A binder for this site on a limonene-1,2-epoxide hydrolase family protein from Croceicoccus had to cover aromatic and aliphatic side chains spread over helices and loops, while accommodating the charged and polar groups among them.

Target sequence: MTEPEAESIVRAFISAWNAKDRDAIGRAFHPDIRCTGANYPTAEGREAAITLCDPFLVADAIDWQILNCAVRGTTVFTERVDRFFYTGKPELVVEACGVFDLDESGLIRRWHDYFDTTDIRDTFGED

Starting nanobody (VHH): QVQLQESGGGLVQAGGSLRLSCAASGSFRNAFFVGWYRQAPGKQRELVAHSLNPNQMNYADSVKGRFTISRDNAKNTVYLQMNSLKPEDTAVYYCNAFIVDDNGDMYMYWGQGTQVTVSS

Predicted starting complex, target first:
């Protein structure tokens, strides 16, 4: 797999989030995926990983914007602004740096997003 | 840390009703997602109902009009009222909550599950 192909796979994955396509997102995961966000316990396996996504996937709209993307072999680094809209709440905006390790077939074996949880707490805490 | 405990499952005839409860050992006030999942043998776990705030409840198409999620924050309990039950509703039902704590850390909590069996 080439570096442009690795980048294309990850950009398609981000597009699946913008389409809220749970099935496409789940199919992108390797069966043994390790998925980590901020300081969450790591979700292991496809079902655990997609279930971790559900609280965000149920947003009324999702707009994840890639600002920069870099590739080294089959590791893809994304700088993003992830926007979520929940009816009756202020827009949630999360600035994230995400790391994706792909296997040789293009399945995501590791996904780790690094971000500050303050805005999530302010949006969904007491209100 | 929060522990979730489901109760209220059992055997019921088709057309009947059950009310599931999910009691938390901590507060649900900071839960930005509370959900009920179900899993039938040989099938993937399915989100059947969720709540993002006290005034917003959402349902899978297969249960709309029959199931109702509700919260009692004073009792730290979430309910799933299941009416007009069908054999297809037979599954283990799981309570789930995604909670932001005082430090801003987010945790996903699961109950152990409660069996619902709907006989024809």
């Amino acid at each position: 797999m080439t570096e442009p192909e690795a980048e294309s796979i990850v950009r398609a994955f981000i597009s699946a989030w913008n389409a809220k396509d749970r099935d496409a997102i789940g199919r992108a995961f390797h069966p043994d995926i390790r998925c980590t966000g901020a300081n969450y316990p790591t979700a292991e396996g496809r079902e655990a990983a997609i279930t971790l996504c559900d609280p965000f996937l149920v947003a009324d709209a999702i707009d994840w914007q890639i600002l920069n993307c870099a590739v080294r072999g089959t590791t893809v680094f994304t700088e993003r602004v992830d926007r979520f809209f929940y009816t009756g709440k202020p827009e949630l905006v999360v600035e994230a740096c995400g790391v994706f390790d792909l296997d040789e077939s293009g399945l995501i074996r590791r996904w780790h997003d690094y971000f500050d949880t303050t805005d999530i707490r302010d949006t969904f805490g007491e209100d | 840390q929060v522990q979730l405990q489901e109760s209220g499952g059992g055997l019921v005839q088709a057309g009947g009703s059950l009310r599931l409860s999910c009691a938390a050992s901590g507060s649900f006030r900071n839960a930005f997602f509370v959900g009920w999942y179900r899993q039938a043998p040989g099938k993937q776990r399915e989100l059947v109902a969720h709540s993002l705030n006290p005034n917003q409840m959402n349902y899978a198409d297969s249960v709309k009009g029959r199931f109702t999620i509700s919260r009692d924050n004073a009792k730290n309990t979430v309910y799933l009222q299941m009416n007009s039950l069908k054999p297809e509703d037979t599954a283990v039902y799981y309570c789930n909550a995604f909670i932001v704590d005082d430090n801003g850390d987010m945790y996903m909590y699961w109950g152990q599950g409660t069996q619902v069996t709907v006989s024809s």

All structures and effects on binding were computed predictions, and none was measured. Residues were numbered sequentially along each chain, without an antibody numbering scheme. Each step was compared with the parent sequence, meaning the best design up to that point.

The first step put valine in place of Phe32, a CDR1 residue whose ring lay against target Pro55, Phe56 and Phe124. The prediction suggested that this might render the binder far less potent at binding than the parent sequence. No reliable pose emerged, possibly because a short, branched side chain could not span the same hydrophobic surface.

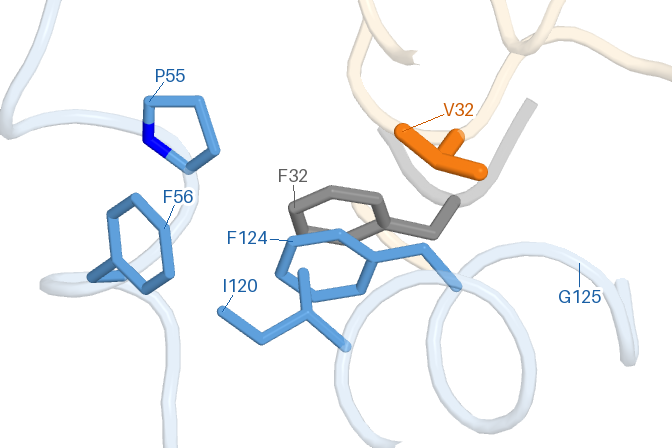
Valine (orange) in place of binder Phe32 (gray), with target residues including Pro55, Phe56 and Phe124 in blue. The close-ups each come from a single predicted structure, whose polar contacts are dashed; only those that persist from model to model count as bonds in the text.

Step 2 placed tryptophan at the position of Met106, which rested on target Tyr40 and Ile120 from CDR3. This rendered the binder much less potent in predicted binding. The complex could not be modelled with confidence; the rigid indole may have been too bulky for a space suited to flexible methionine.

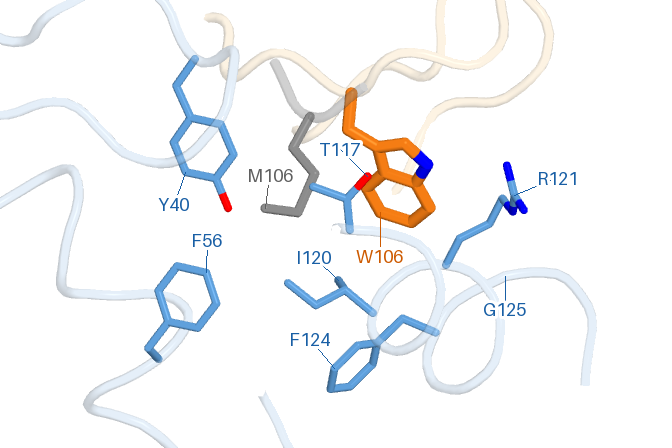
Tryptophan in place of binder Met106, laid onto the parent's pose near target Tyr40 and Ile120.

Step 3 combined isoleucine in place of Phe98 with proline in place of Val100, both in CDR3. The phenylalanine had contacted target Tyr40, Leu52, Pro55 and Phe56, and the valine target Arg121. Carrying both substitutions, the binder formed a modelled interaction far weaker than that of the parent sequence. Its placement was uncertain, and either the loss of the ring or proline's constraint on the backbone could have been responsible.

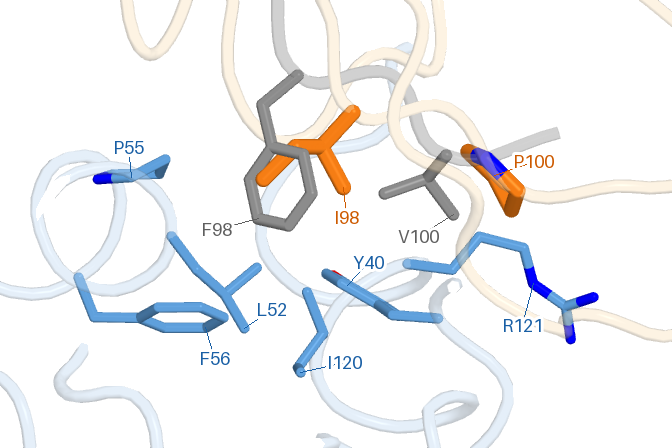
Isoleucine and proline in place of binder Phe98 and Val100, with target Tyr40, Pro55, Phe56 and Arg121.

Tyrosine in place of Phe32 next added a hydroxyl to the ring that met target Pro55, Phe56 and Phe124. The computed result read as a large loss in affinity. No dependable binding geometry was found. Together with the valine result, this suggested that the position needed a side chain that was both large and nonpolar.

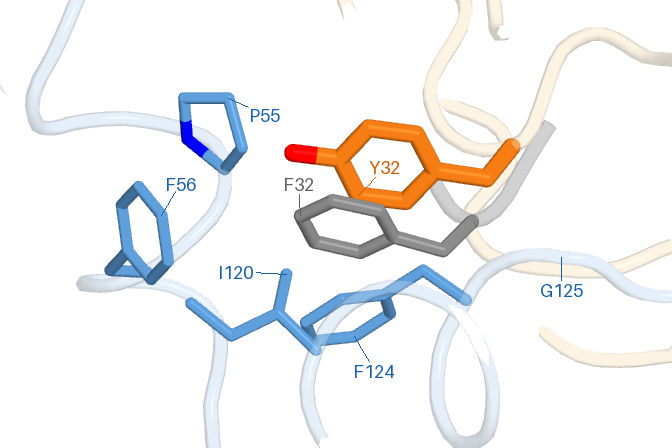
Tyrosine in place of binder Phe32, beside target Pro55, Phe56 and Phe124.

In step 5, alanine in place of Val100 shortened the side chain that leaned on target Arg121. Relative to the parent sequence, this appeared to make predicted binding far less potent. Alanine held no consistent contact with the target, so valine's extra carbons probably supplied packing or helped to shape CDR3.

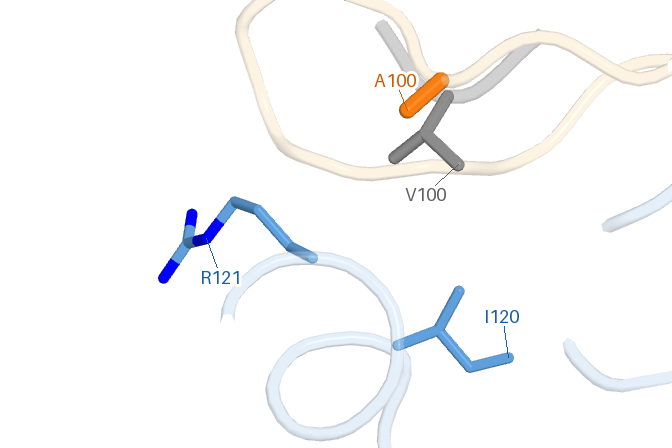
Alanine in place of binder Val100, near target Ile120 and Arg121.

Step 6 paired serine in place of Asn30 (CDR1) with methionine in place of the binder's Leu52 (CDR2). The asparagine had only grazed target Gly125 and Glu126, whereas the leucine sat against target Val58 and Tyr86. The pair rendered the binder less potent in modelled binding. Serine brushed target Phe124 and Gly125, and methionine kept Val58 but exchanged Tyr86 for Phe124. Binder Val100 also left target Arg121, and binder Asp105 lost its hydrogen bond to target Asn39, suggesting a wider shift attributable to neither substitution alone.

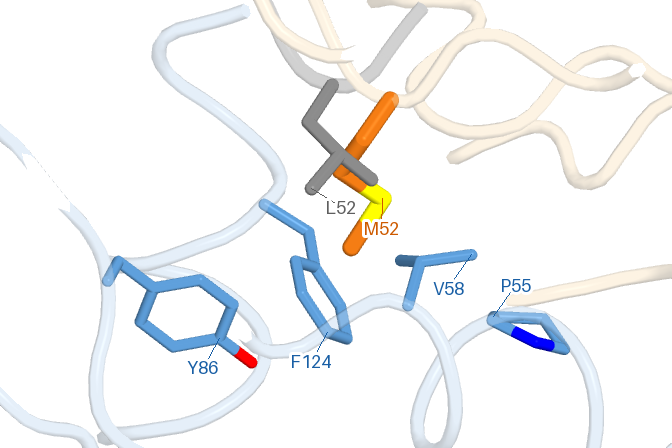
Methionine in place of binder Leu52, with target Val58, Tyr86 and Phe124.

Step 7 introduced glutamate in place of Asn103, a CDR3 residue in marginal contact with target Arg121, and phenylalanine in place of Met106, which lay on target Tyr40 and Ile120. With these, the binder formed a weaker predicted interaction than the parent sequence. Both new residues kept the old partners. Binder Arg45 and Asp105 gained salt bridges to target Glu47 and Arg121, respectively, but the Val100 packing and the hydrogen bond to target Asn39 were lost again. The added ion pairs apparently did not compensate.

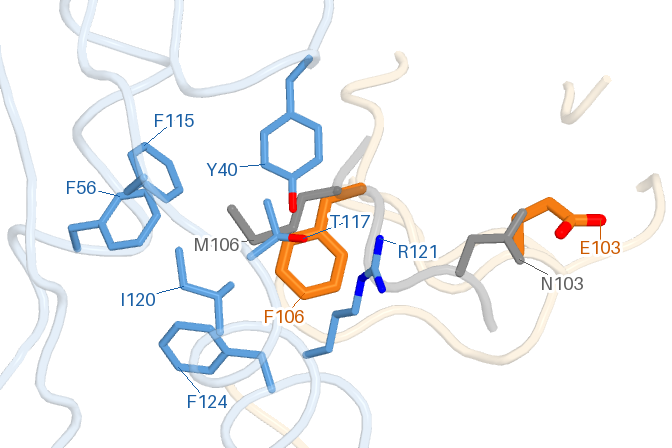
Glutamate and phenylalanine in place of binder Asn103 and Met106, with target Tyr40, Ile120 and Arg121.

Glutamate in place of Phe33 then altered the CDR1 position covering target Pro55 and Val58. The prediction pointed to a large loss in affinity and gave no trustworthy pose. A carboxylate would probably have shed water against these nonpolar residues without gaining a partner, and nearby target Asp54 may have repelled it.

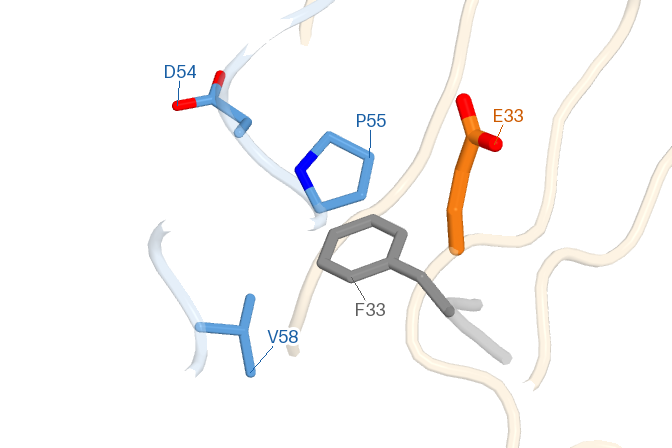
Glutamate in place of binder Phe33, near target Asp54, Pro55 and Val58.

Step 9 put glutamate in place of Asp105, the CDR3 residue that touched and hydrogen-bonded to target Asn39. The calculation indicated that this might render the binder more potent at binding, and the variant became the parent sequence. Glutamate retained the hydrogen bond without the packing, so its contacts did not explain the gain. The additional methylene may have allowed the bond to form with less strain in the loop.

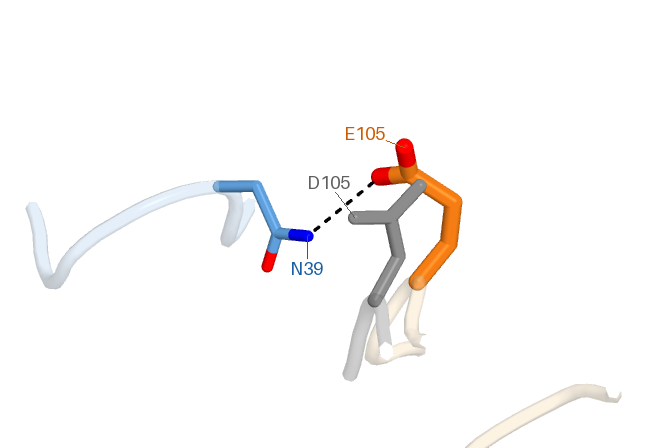
Glutamate in place of binder Asp105, beside target Asn39.

Step 10 combined isoleucine in place of binder Leu52 with leucine in place of Met106. In the new parent sequence, the first position met target Val58 and Tyr86, and the second target Tyr40, Thr117 and Ile120. Together the substitutions made predicted binding less potent. Isoleucine retained only Tyr86, and leucine only Tyr40. Among other shifts, binder Phe32 moved from target Tyr86 to Ile120, and binder Met108 left target Pro55. Reduced hydrophobic coverage was a plausible cause.

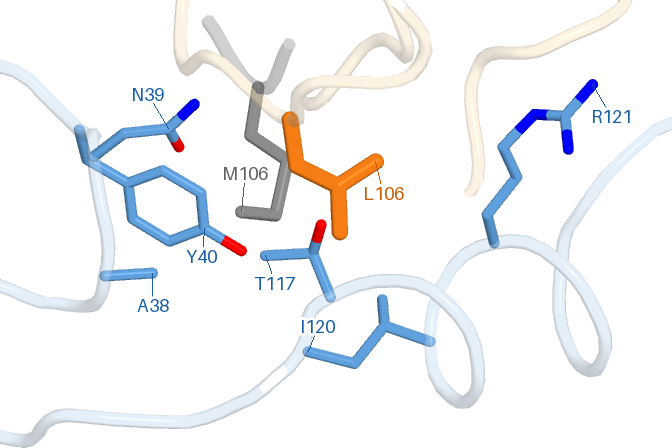
Leucine in place of binder Met106, with target Tyr40, Thr117 and Ile120.

Phenylalanine in place of Met106 was next tested alone, at the position facing target Tyr40, Thr117 and Ile120. Carrying it, the binder formed a computed interaction far weaker than that of the parent sequence. The ring kept Tyr40 and Ile120 and traded Thr117 for Arg121. Meanwhile, binder Phe32, Phe98 and Met108 lost target Tyr86, Phe56 and Pro55, respectively, although Phe98 gained target Leu52. The stiffer side chain seemed to fit at its neighbours' expense.

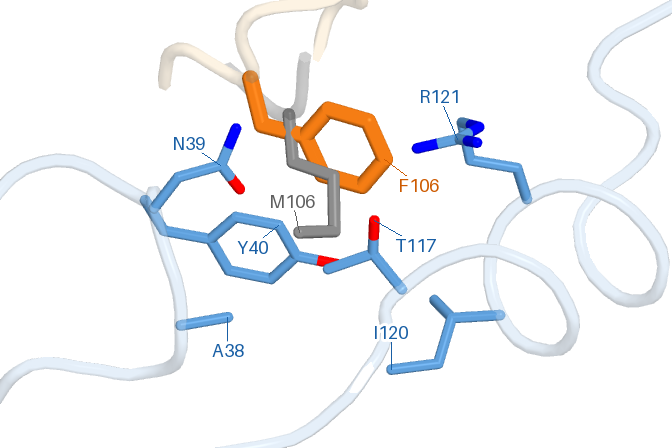
Phenylalanine in place of binder Met106, with target Tyr40, Thr117, Ile120 and Arg121.

Step 12 isolated isoleucine in place of binder Leu52, the residue adjoining target Val58 and Tyr86. There was probably no real difference in predicted affinity, and the parent sequence was retained. Isoleucine touched only Tyr86, which binder Phe32 no longer reached. These contacts thus appeared dispensable, implicating leucine at binder position 106 in the loss at step 10.

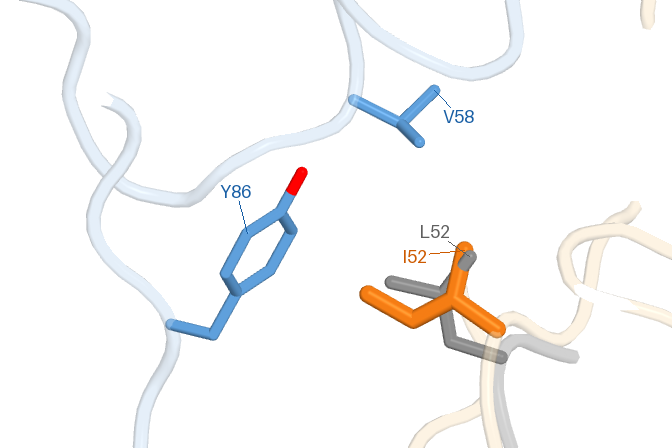
Isoleucine in place of binder Leu52, beside target Val58 and Tyr86.

Step 13 put tyrosine in place of Phe32 in the current parent sequence, where the ring contacted target Pro55, Tyr86 and Phe124. The substitution was expected to leave the binder far less potent at binding. Once more the pose was unresolved, consistent with a penalty for burying a hydroxyl that lacked a hydrogen-bond partner.

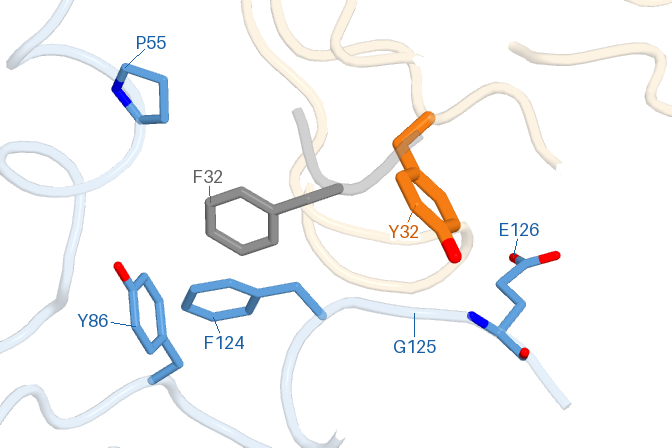
Tyrosine in place of binder Phe32, laid onto the parent's pose near target Pro55, Tyr86 and Phe124.

Step 14 introduced leucine in place of both Val100, which touched target Arg121, and Met106, which touched target Tyr40, Thr117 and Ile120. This rendered the binder less potent in modelled binding. Binder Leu100 added a contact with target Ile120, but Leu106 again reached only Tyr40. Despite some new contacts elsewhere, binder Phe32, Phe98 and Met108 lost the same partners as in step 11. The resemblance to step 10 suggested a cost at position 106, although the effect of Leu100 was not separated from it.

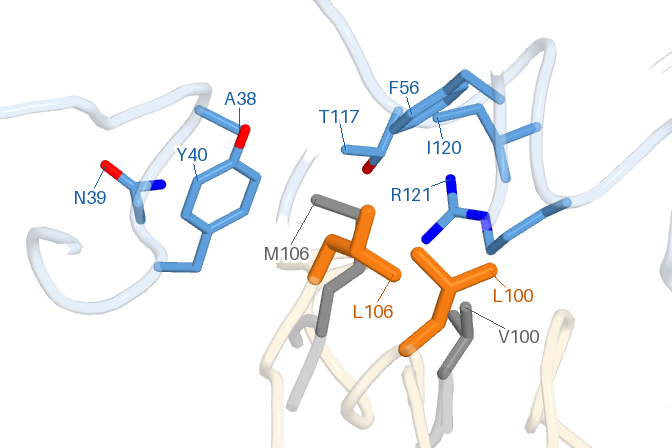
Leucine in place of binder Val100 and Met106, with target Tyr40, Ile120 and Arg121.

Step 15 put arginine in place of both Gln56 (CDR2) and Asp102 (CDR3). The glutamine had made only glancing contact with target Asp60 and Thr87, and the aspartate had a backbone hydrogen bond to target Arg121. Carrying both arginines, the binder formed a stronger predicted interaction and became the new parent sequence. Its Arg56 made a salt bridge with target Asp60 and a hydrogen bond to Thr87, while its Arg102 lay against target Asp127. Binder Asn30, Phe32 and Val100 gained packing with target Glu126, Lys89 and Phe124, respectively, and Phe32 left target Pro55. Better charge complementarity with the acidic residues was the likely reason, but neither arginine could be credited individually.

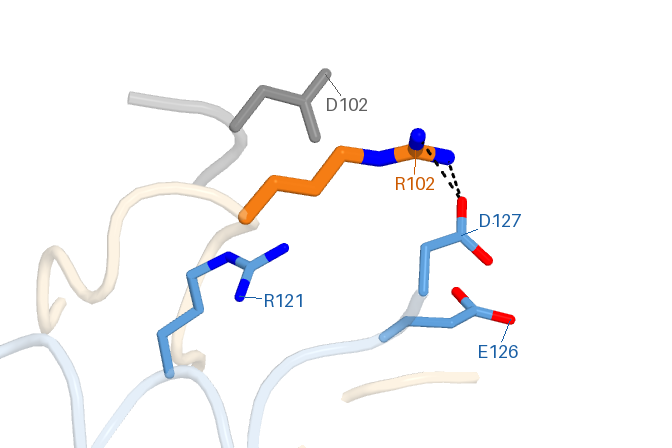
Arginine in place of binder Asp102, with target Arg121, Glu126 and Asp127.

Step 16 paired tryptophan in place of Phe98, then resting on target Tyr40, Pro55 and Phe56, with leucine in place of Met106, then resting on target Tyr40, Phe115 and Ile120. The computed result read as a large loss in affinity. Tryptophan contacted target Leu52 and Pro55 but neither aromatic residue, and leucine kept only Tyr40, adding a backbone hydrogen bond to it. Binder Phe32 shifted from target Tyr86 and Lys89 to Pro55 and Phe56. The two changes in shape probably disturbed the hydrophobic centre of the interface, and they were not carried forward.

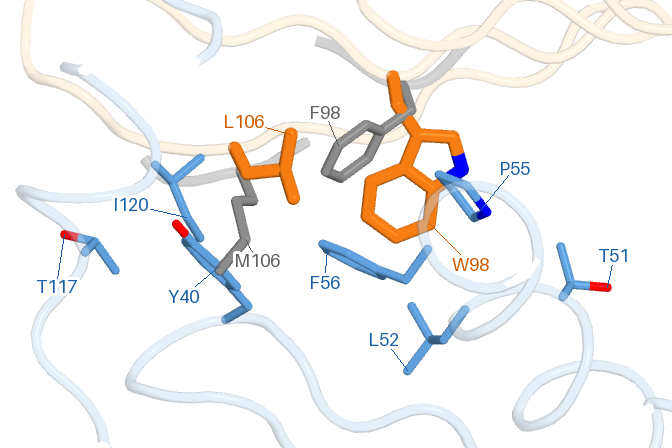
Tryptophan and leucine in place of binder Phe98 and Met106, with target Tyr40, Leu52, Pro55, Phe56 and Ile120.

The best design overall came from step 15 and carried glutamate in place of Asp105 and arginine in place of both Gln56 and Asp102. Its interface was modelled confidently, and its predicted binding was far better than that of the starting nanobody.

Final sequence: QVQLQESGGGLVQAGGSLRLSCAASGSFRNAFFVGWYRQAPGKQRELVAHSLNPNRMNYADSVKGRFTISRDNAKNTVYLQMNSLKPEDTAVYYCNAFIVDRNGEMYMYWGQGTQVTVSS

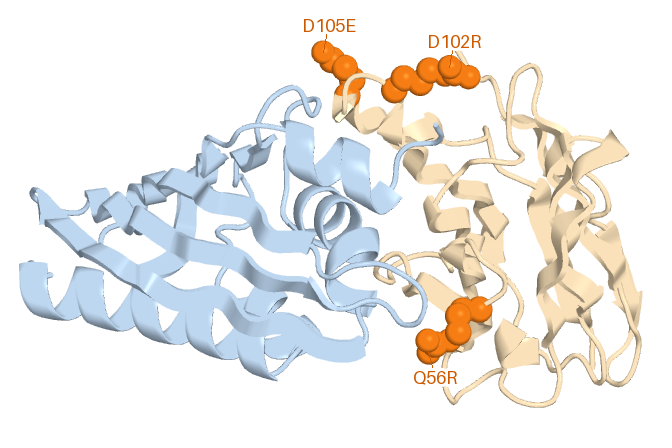
The final complex, with the target in pale blue, the binder in pale orange, and binder Arg56, Arg102 and Glu105 as orange spheres.

Overall, the predictions favored preserving the binder's hydrophobic centre: Phe32 against target Tyr86, Lys89 and Phe124; Phe33 against target Pro55 and Val58; Phe98 against target Tyr40, Pro55 and Phe56; Val100 against target Ile120 and Phe124; and flexible, unbranched Met106 against target Tyr40, Phe115 and Ile120. The case for Phe98 rested only on paired substitutions. Binder Tyr37, Arg45, His50, Met108 and Trp110 also contacted the target but were never varied, while position 52 accepted leucine or isoleucine.

Around that centre, the predictions favored long, charged side chains: glutamate at binder position 105 near target Asn39, and arginines at 56 and 102, tested together, facing target Asp60 and Asp127. They disfavored a smaller or hydroxylated residue at binder position 32, an acid at 33, truncation at 100, and aromatic or, probably, branched replacements for the methionine at 106.